Editing a nanobody against a Methylocystis DUF2147 protein

The target is a DUF2147 domain-containing protein from Methylocystis: MKKLAFAATTAALICCGPTLAFAAEQWLVTEENLGGVKGGQGNWSVTREGNKIKGTADIQSDNGSMLTYKVDGEVAGSNYTITMSDRSDGKKGCVWNGHPPSGAGSQQQGLVGYAECEGTKMILRASIFGK

The starting nanobody, numbered sequentially along its chain, is: ELQLVESGGGLVQAGGSLTVSCAASGFTFSTNDMGWSRQAPGKERELVAAIARTGMTIYADTVKGRFTISRDNAKNTLYLQMNSLKPEDTAMYYCAKIEFPGGQIIYYWGQGTQVTVSG

The predicted pose of the binder on its target:
């Protein structure tokens, strides 16, 4: 059983400082209007450090345009507060509050919640892979 | 048993203010997204405001700046403060518990409280 080799191989990609580096999570993200109609989808590449998350996003709109942005957030319990900055569409002040689904979906690994971006209101959903 | 009981509706003059409230029971209030919808005569029900379990708020454009949604998790109560009321705001107002199971949006509604704006 090579459990130390597992931990060492995952940490060996980061050579600086005493903190362990974890592999990036891949989040499959959909953007929906408030009626639940999908308008775009793509990937977030997310890393965690304590209660902080950081990452980058590549979203393809259903009209074919590409949207990129930075992801920065905090986790409190199971609640994520995530800003989406440096957006290629030029929008500012974009925030998503993601949390696990409640009720019938509460056993799934994933996040859902409202987002707002310069007055545009939407629902984002994320399925999380690769951890 | 899930219950959502709205109260505080009534008749109010245009330009007036009114607060409606919703007493919730039968579920863990603090971990659920909540909202207010309304249905005017002959119209489809529409979401007016939502408040996430995190406290983030979302408003329909027609009410933004005039309406304020809030929650008191200690009292299991949802509120909608309505200011600068217009005749167009006349509707049955429903409290909602909002769930997002796998690709869906599910609403659980109360019985509603009538708001009538005259003038």
């Amino acid at each position: 059983m090579k459990k130390l080799a597992f931990a060492a191989t995952t940490a060996a990609l980061i050579c600086c400082g005493p903190t362990l580096a974890f592999a990036a999570e891949q989040w499959l993200v959909t953007e929906e209007n408030l009626g639940g109609v999908k308008g775009g989808q793509g990937n977030w590449s997310v890393t965690r450090e304590g209660n902080k998350i950081k990452g980058t996003a590549d979203i393809q709109s259903d009209n074919g345009s590409m949207l990129t942005y930075k992801v920065d957030g905090e986790v409190a319990g199971s609640n994520y507060t995530i800003t989406m900055s440096d957006r290629s569409d030029g929008k500012k002040g974009c925030v998503w509050n993601g949390h696990p689904p409640s009720g019938a979906g509460s056993q799934q690994q994933g996040l859902v919640g409202y987002a707002e971006c310069e007055g545009t209101k939407m629902i984002l959903r994320a399925s999380i892979f690769g951890k | 048993e899930l219950q959502l009981v709205e109260s505080g509706g009534g008749l109010v003059q245009a330009g007036g203010s009114l607060t409606v409230s919703c007493a919730a029971s039968g579920f863990t209030f603090s971990t659920n997204d909540m909202g207010w919808s309304r249905q005017a005569p002959g119209k489809e029900r529409e979401l007016v405001a939502a408040i996430a379990r995190t406290g983030m708020t979302i408003y329909a454009d027609t009410v933004k700046g005039r309406f304020t949604i809030s929650r008191d998790n200690a009292k299991n109560t949802l509120y909608l403060q309505m200011n600068s009321l217009k005749p167009e705001d006349t509707a049955m107002y429903y409290c909602a518990k909002i769930e997002f199971p796998g690709g869906q949006i599910i609403y659980y509604w109360g019985q509603g409280t009538q708001v009538t704006v005259s003038g």

All structures and binding effects here come from computed models of the complex, not from measurements.

Q: What do the binder edits A50I in CDR2 and F100R in CDR3 do?

A: Predicted affinity falls sharply. Binder Ala50 rests on target Tyr114, and binder Phe100 on target Val112, Tyr114 and Ile123. The mutant cannot be placed reliably, perhaps because it brings bulk and charge to this hydrophobic patch. The start remains the running best.

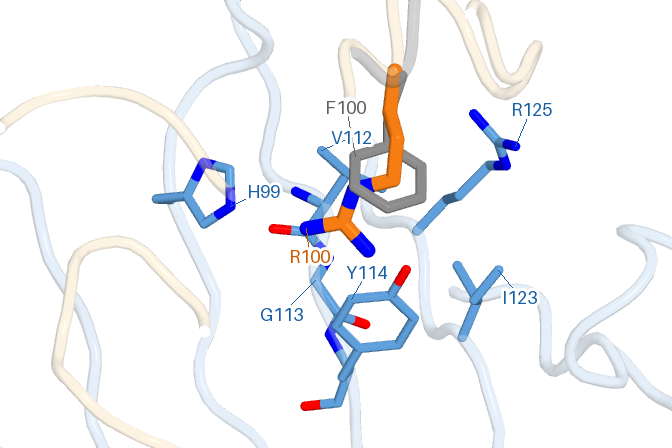
F100R, overlaid on the earlier pose near target Val112, Tyr114 and Ile123, with the old side chain gray, the new orange and target residues blue. Each close-up shows one of several predicted models, with close polar atoms joined by dashes; the text counts only contacts that most of the models share.

Q: How do F100I and G103E, both in CDR3, fare?

A: The mutant is a far poorer predicted binder, with no dependable pose. Isoleucine may cover the patch less well than a flat ring, while glutamate may restrict the loop where glycine grazed target Arg125.

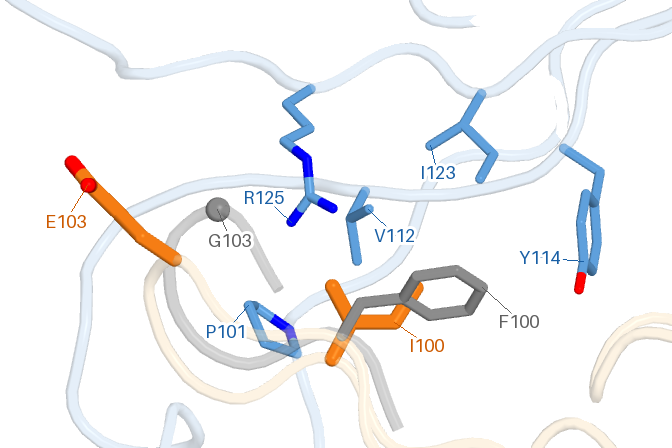
F100I and G103E, overlaid on the earlier pose near target Val112, Ile123 and Arg125.

Q: What follows from R53Y in CDR2 with Q104G in CDR3?

A: The modelled interface deteriorates badly, and placement becomes uncertain. Tyrosine may not reproduce binder Arg53's hydrogen bonds to target Ser78 and Asn79. Binder Gln104 has a backbone hydrogen bond with target Arg125, which a more flexible glycine could unsettle.

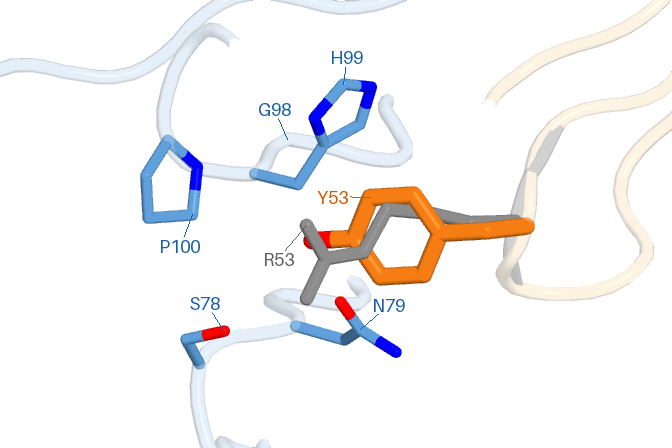
R53Y, overlaid on the earlier pose near target Ser78, Asn79 and His99.

Q: What about I58M in CDR2 with P101G in CDR3?

A: The pair is expected to hurt greatly. Binder Ile58 lies against target Tyr114 and Lys121, and binder Pro101 against target Ala104. Both replacements are more flexible, which may explain why no convincing pose emerges.

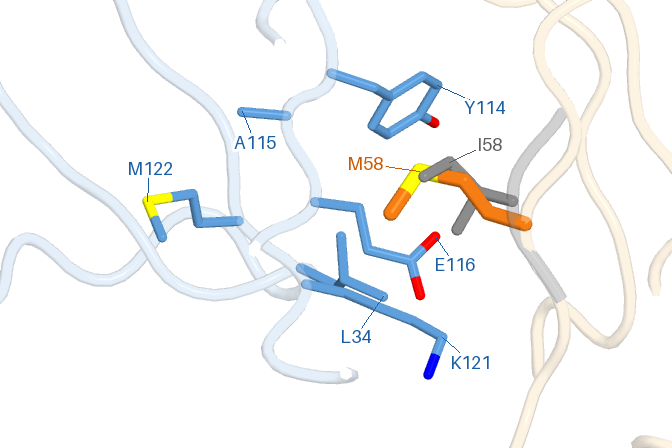
I58M beside target Tyr114 and Lys121.

Q: How does CDR3 respond to I98L and E99D?

A: Predicted affinity drops steeply, with no reliable pose. Binder Ile98 only brushes target Tyr114, and binder Glu99 leans on target Gly103. These modest contacts do not explain so large a loss from conservative edits.

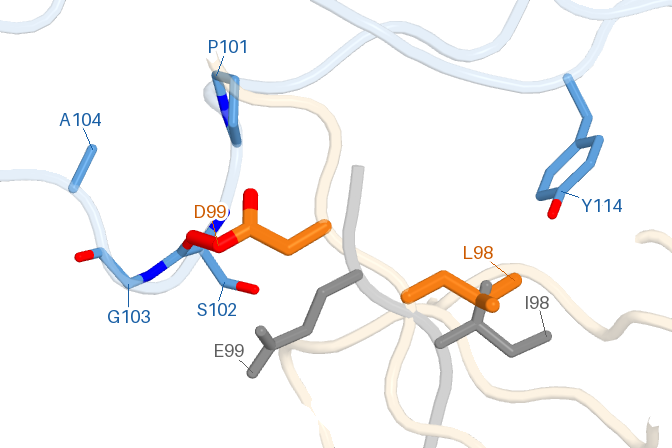
I98L and E99D near target Gly103 and Tyr114.

Q: What happens with T54S in CDR2 and I105Y in CDR3?

A: This is a much poorer predicted binder, of uncertain placement. Binder Thr54 touches target Asn79 and hydrogen-bonds to target Asn97; serine keeps the hydroxyl but loses a methyl. Tyrosine may be too large where binder Ile105 meets target Gly36 and Ile123.

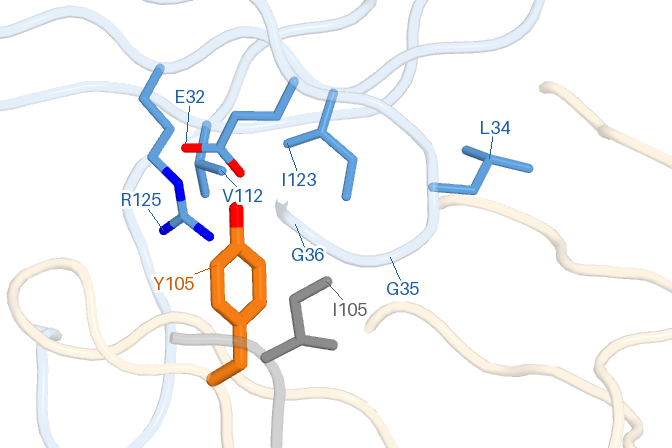
I105Y, overlaid on the earlier pose near target Gly36 and Ile123.

Q: What is the effect of M56H and T57R in CDR2?

A: The modelled interface deteriorates severely, leaving no trustworthy pose. Binder Met56 lies across target Asn97, Tyr114 and Ala115, where a rigid, polar histidine may fit poorly. Binder Thr57 skims target Glu116, but an opposite charge there does not rescue the pair.

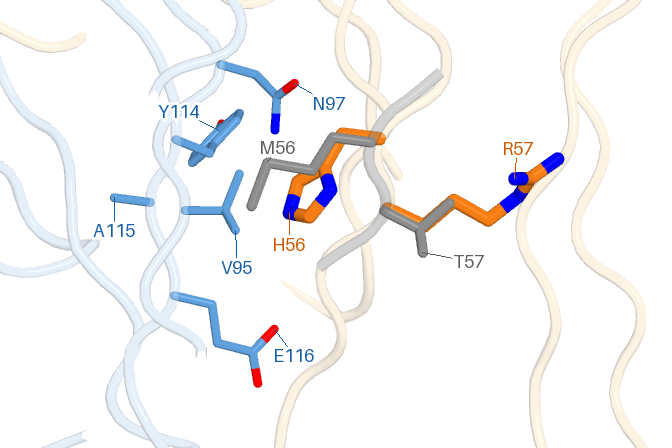
M56H and T57R near target Asn97, Tyr114 and Glu116.

Q: How do G102Q and I105V in CDR3 fare?

A: Predicted affinity rises, and this mutant becomes the running best. Binder Gln102 gains a backbone hydrogen bond with target Gln108, which glycine hardly reached. The smaller binder Val105 eases off target Gly36 and Ile123, and binder Ile58 now meets target Leu34. The new bond or a better-seated loop may be responsible, but neither edit is tested alone.

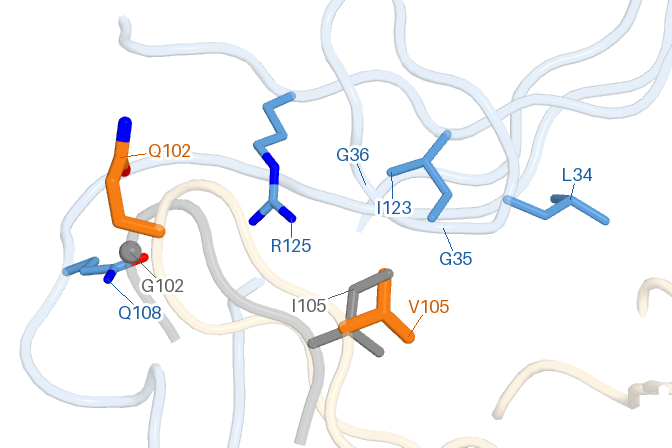
G102Q and I105V near target Gly36, Gln108 and Ile123.

Q: With G102Q and I105V carried forward, what do R53T and Q104G do?

A: They are expected to hurt badly, and the pose becomes uncertain. Threonine is probably too short for arginine's bonds to target Ser78 and Asn79, and glycine may loosen CDR3 at target Arg125. Either could account for the loss.

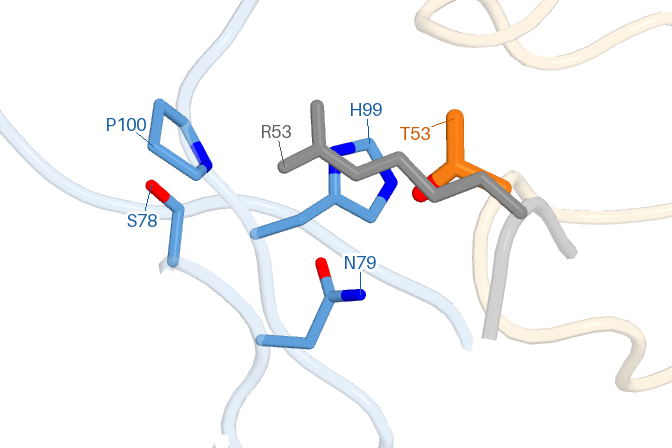
R53T beside target Ser78, Asn79 and His99.

Q: What if Q104G comes with I58F instead?

A: Predicted affinity again plunges, with no credible pose. A ring replaces the isoleucine lying on target Leu34 and Tyr114. Every mutant containing Q104G has fared badly, however, which casts suspicion on the glycine without isolating it.

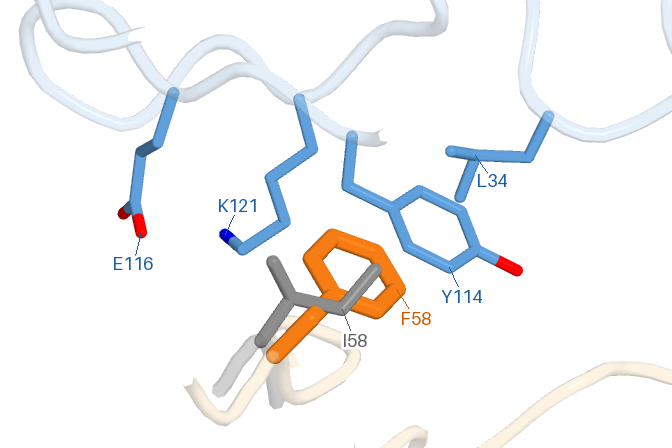
I58F beside target Leu34, Tyr114 and Lys121.

Q: What comes of Q102G and Q104F in CDR3?

A: The mutant is a far poorer predicted binder and cannot be placed with confidence. Both glutamines take part in backbone hydrogen bonds, with target Gln108 and Arg125 respectively, so the edits may act by altering the loop's shape.

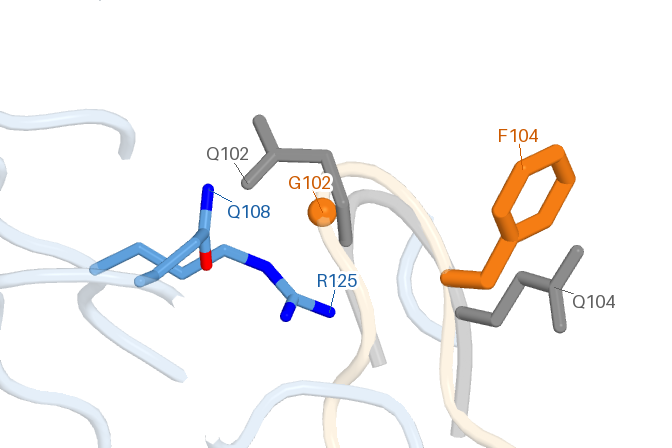
Q102G and Q104F near target Gln108 and Arg125.

Q: How does I58F do alongside F100R?

A: The modelled interface deteriorates drastically, with no dependable pose. Both positions border target Tyr114. Arginine again puts charge where the binder's ring covered target Val112 and Ile123, a plausible cause that leaves the effect of I58F unknown.

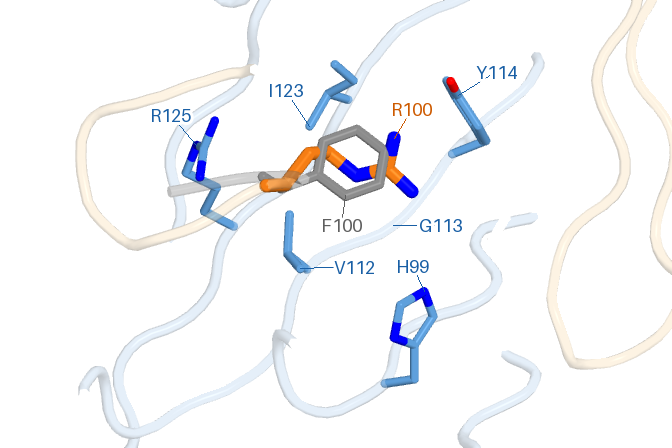
F100R, overlaid on the earlier pose near target Val112, Tyr114 and Ile123.

Q: What do F100Y and G103W in CDR3 change?

A: Predicted affinity falls a long way. The pose shifts: binder Tyr100 lies on target Arg125, away from the hydrophobic patch, while binder Trp103 covers target Val112, Gly113 and Tyr114. Binder Met56 loses target Tyr114 and Ala115, and binder Ile58 loses target Leu34. Tryptophan may be taking over the patch at CDR2's expense.

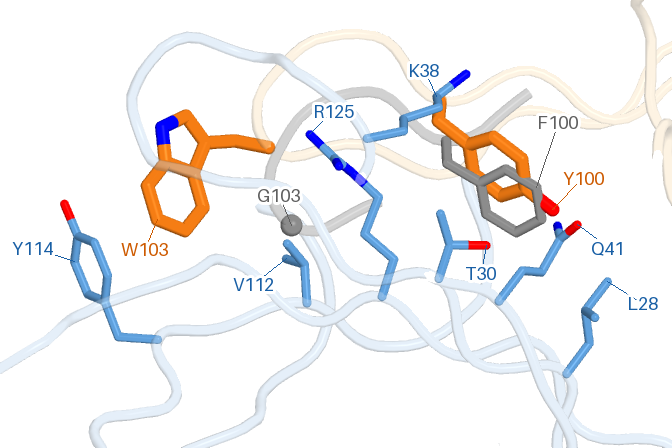
F100Y and G103W near target Val112, Tyr114 and Arg125, with the old binder overlaid on the new pose.

Q: And F100P with Q102M?

A: These edits are expected to hurt severely, and no reliable pose results. Proline has neither an aromatic ring for the patch nor a backbone NH, and may distort the stretch that hydrogen-bonds to target Arg125 and Gln108. Methionine's share is unclear.

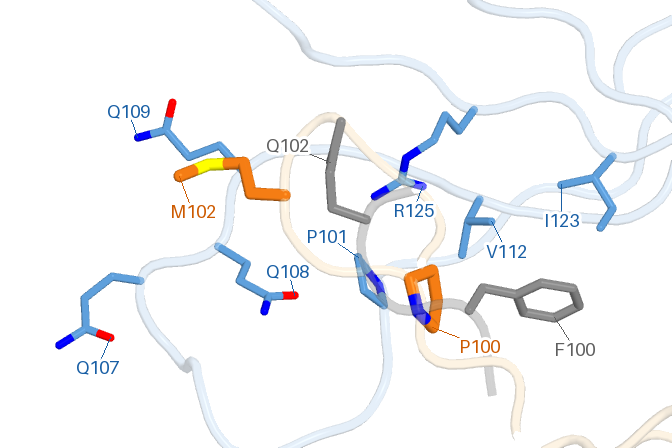
F100P and Q102M near target Gln108, Val112 and Arg125.

Q: What results from R53V with F100Y?

A: The result is a much poorer predicted binder, with placement in doubt. Valine's side chain cannot hydrogen-bond to target Ser78 or Asn79, and tyrosine's hydroxyl may be unwelcome beside target Val112 and Ile123.

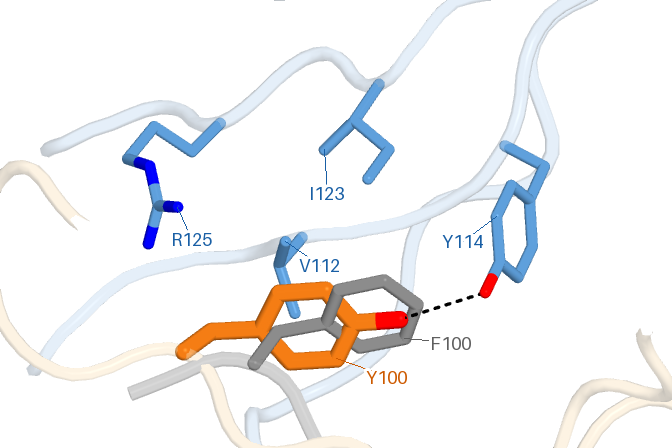
F100Y beside target Val112, Tyr114 and Ile123.

Q: How do R53N and P101S fare?

A: Predicted affinity falls heavily, without a convincing pose. Asparagine has less reach than arginine toward target Ser78 and Asn79. Serine may relax the turn where binder Pro101 touches target Ala104 and forms a backbone hydrogen bond with target Arg125.

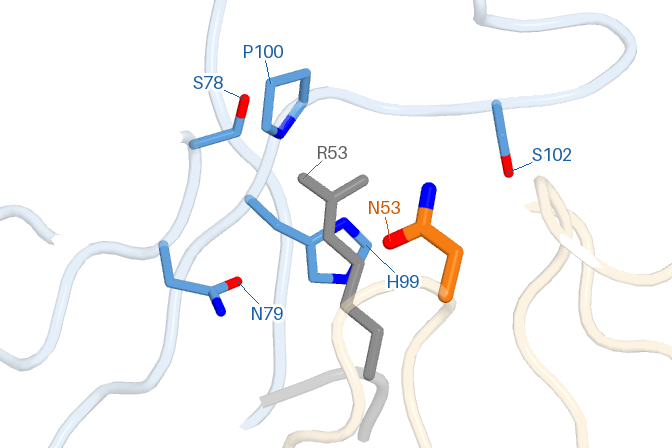
R53N beside target Ser78, Asn79 and His99.

Q: What happens with R53T and I58F in CDR2?

A: The modelled interface improves greatly, making this the running best. In a shifted pose, binder Thr53 rests on target Ser102, giving up arginine's bonds, and binder Phe58 spreads over target Tyr114, Ala115, Glu116 and Lys121. In the binder's framework, Glu46 gains a salt bridge to target Lys121 and Leu47 meets target Tyr114, while binder Ala52 reaches target His99. Binder Asn32 and Asp33 lose their respective hydrogen bonds to target Ser102 and His99.

The shorter threonine and broader ring may together allow this new seating. Both edits appeared in much poorer predicted binders, so either their partners there, Q104G and F100R, did the damage, or these two need each other.

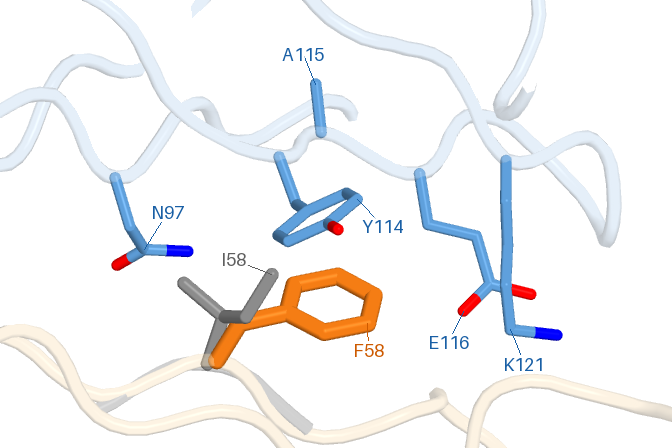
I58F near target Tyr114, Glu116 and Lys121, with the old binder overlaid on the new pose.

Q: With R53T and I58F also carried forward, what do A50V in CDR2 and Y107A in CDR3 do?

A: Predicted affinity drops sharply, so neither is kept. Binder Tyr107 lies against target Leu34 and hydrogen-bonds to its backbone and to target Tyr114, whereas alanine makes no lasting contact. Binder Val50 still touches target Tyr114, but the pose shifts and the new contacts of binder Glu46, Leu47 and Ala52 disappear. Losing the tyrosine seems the likelier cause, though valine's bulk may contribute.

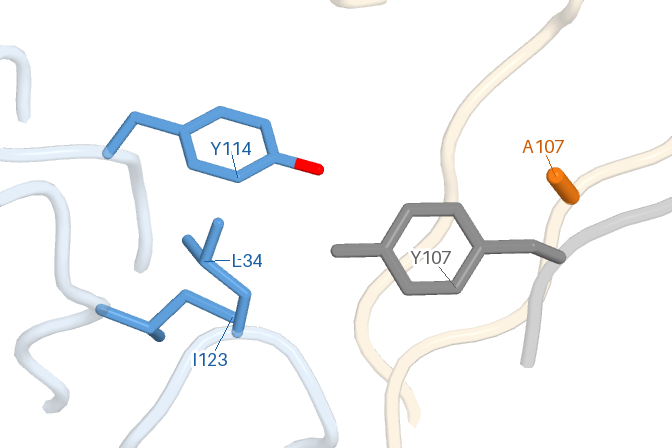
Y107A beside target Leu34, Tyr114 and Ile123.

The best design overall, a far better predicted binder than the start, carries R53T, I58F, G102Q and I105V: ELQLVESGGGLVQAGGSLTVSCAASGFTFSTNDMGWSRQAPGKERELVAAIATTGMTFYADTVKGRFTISRDNAKNTLYLQMNSLKPEDTAMYYCAKIEFPQGQVIYYWGQGTQVTVSG

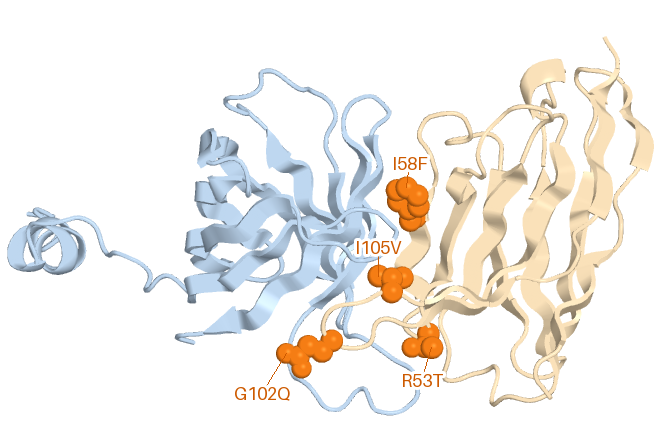
The final complex, with the target pale blue, the binder pale orange and side chains that differ from the start as orange spheres.

The predictions favor a binder that surrounds target Tyr114 with nonpolar and aromatic side chains: the binder's Leu47, a small Ala50, Phe58, Ile98 and Phe100, which also covers target Val112 and Ile123. Binder Tyr107 supplies both a ring and a hydroxyl beside target Leu34, and a compact binder Val105 suits target Gly35 and Gly36. They also favor backbone hydrogen bonds between binder positions 100, 101 and 104 and target Arg125, an acidic binder Glu46 facing target Lys121, and a short binder Thr53 when paired with Phe58. Near target Asn79, the binder keeps a hydrogen-bonding Thr54 and a pliable Met56.

In the binder, the predictions disfavor replacing Phe100 or Tyr107, loosening Pro101 or Gln104, and enlarging Ala50 or Gly103. Since every edit came in a pair, each of these preferences is an inference.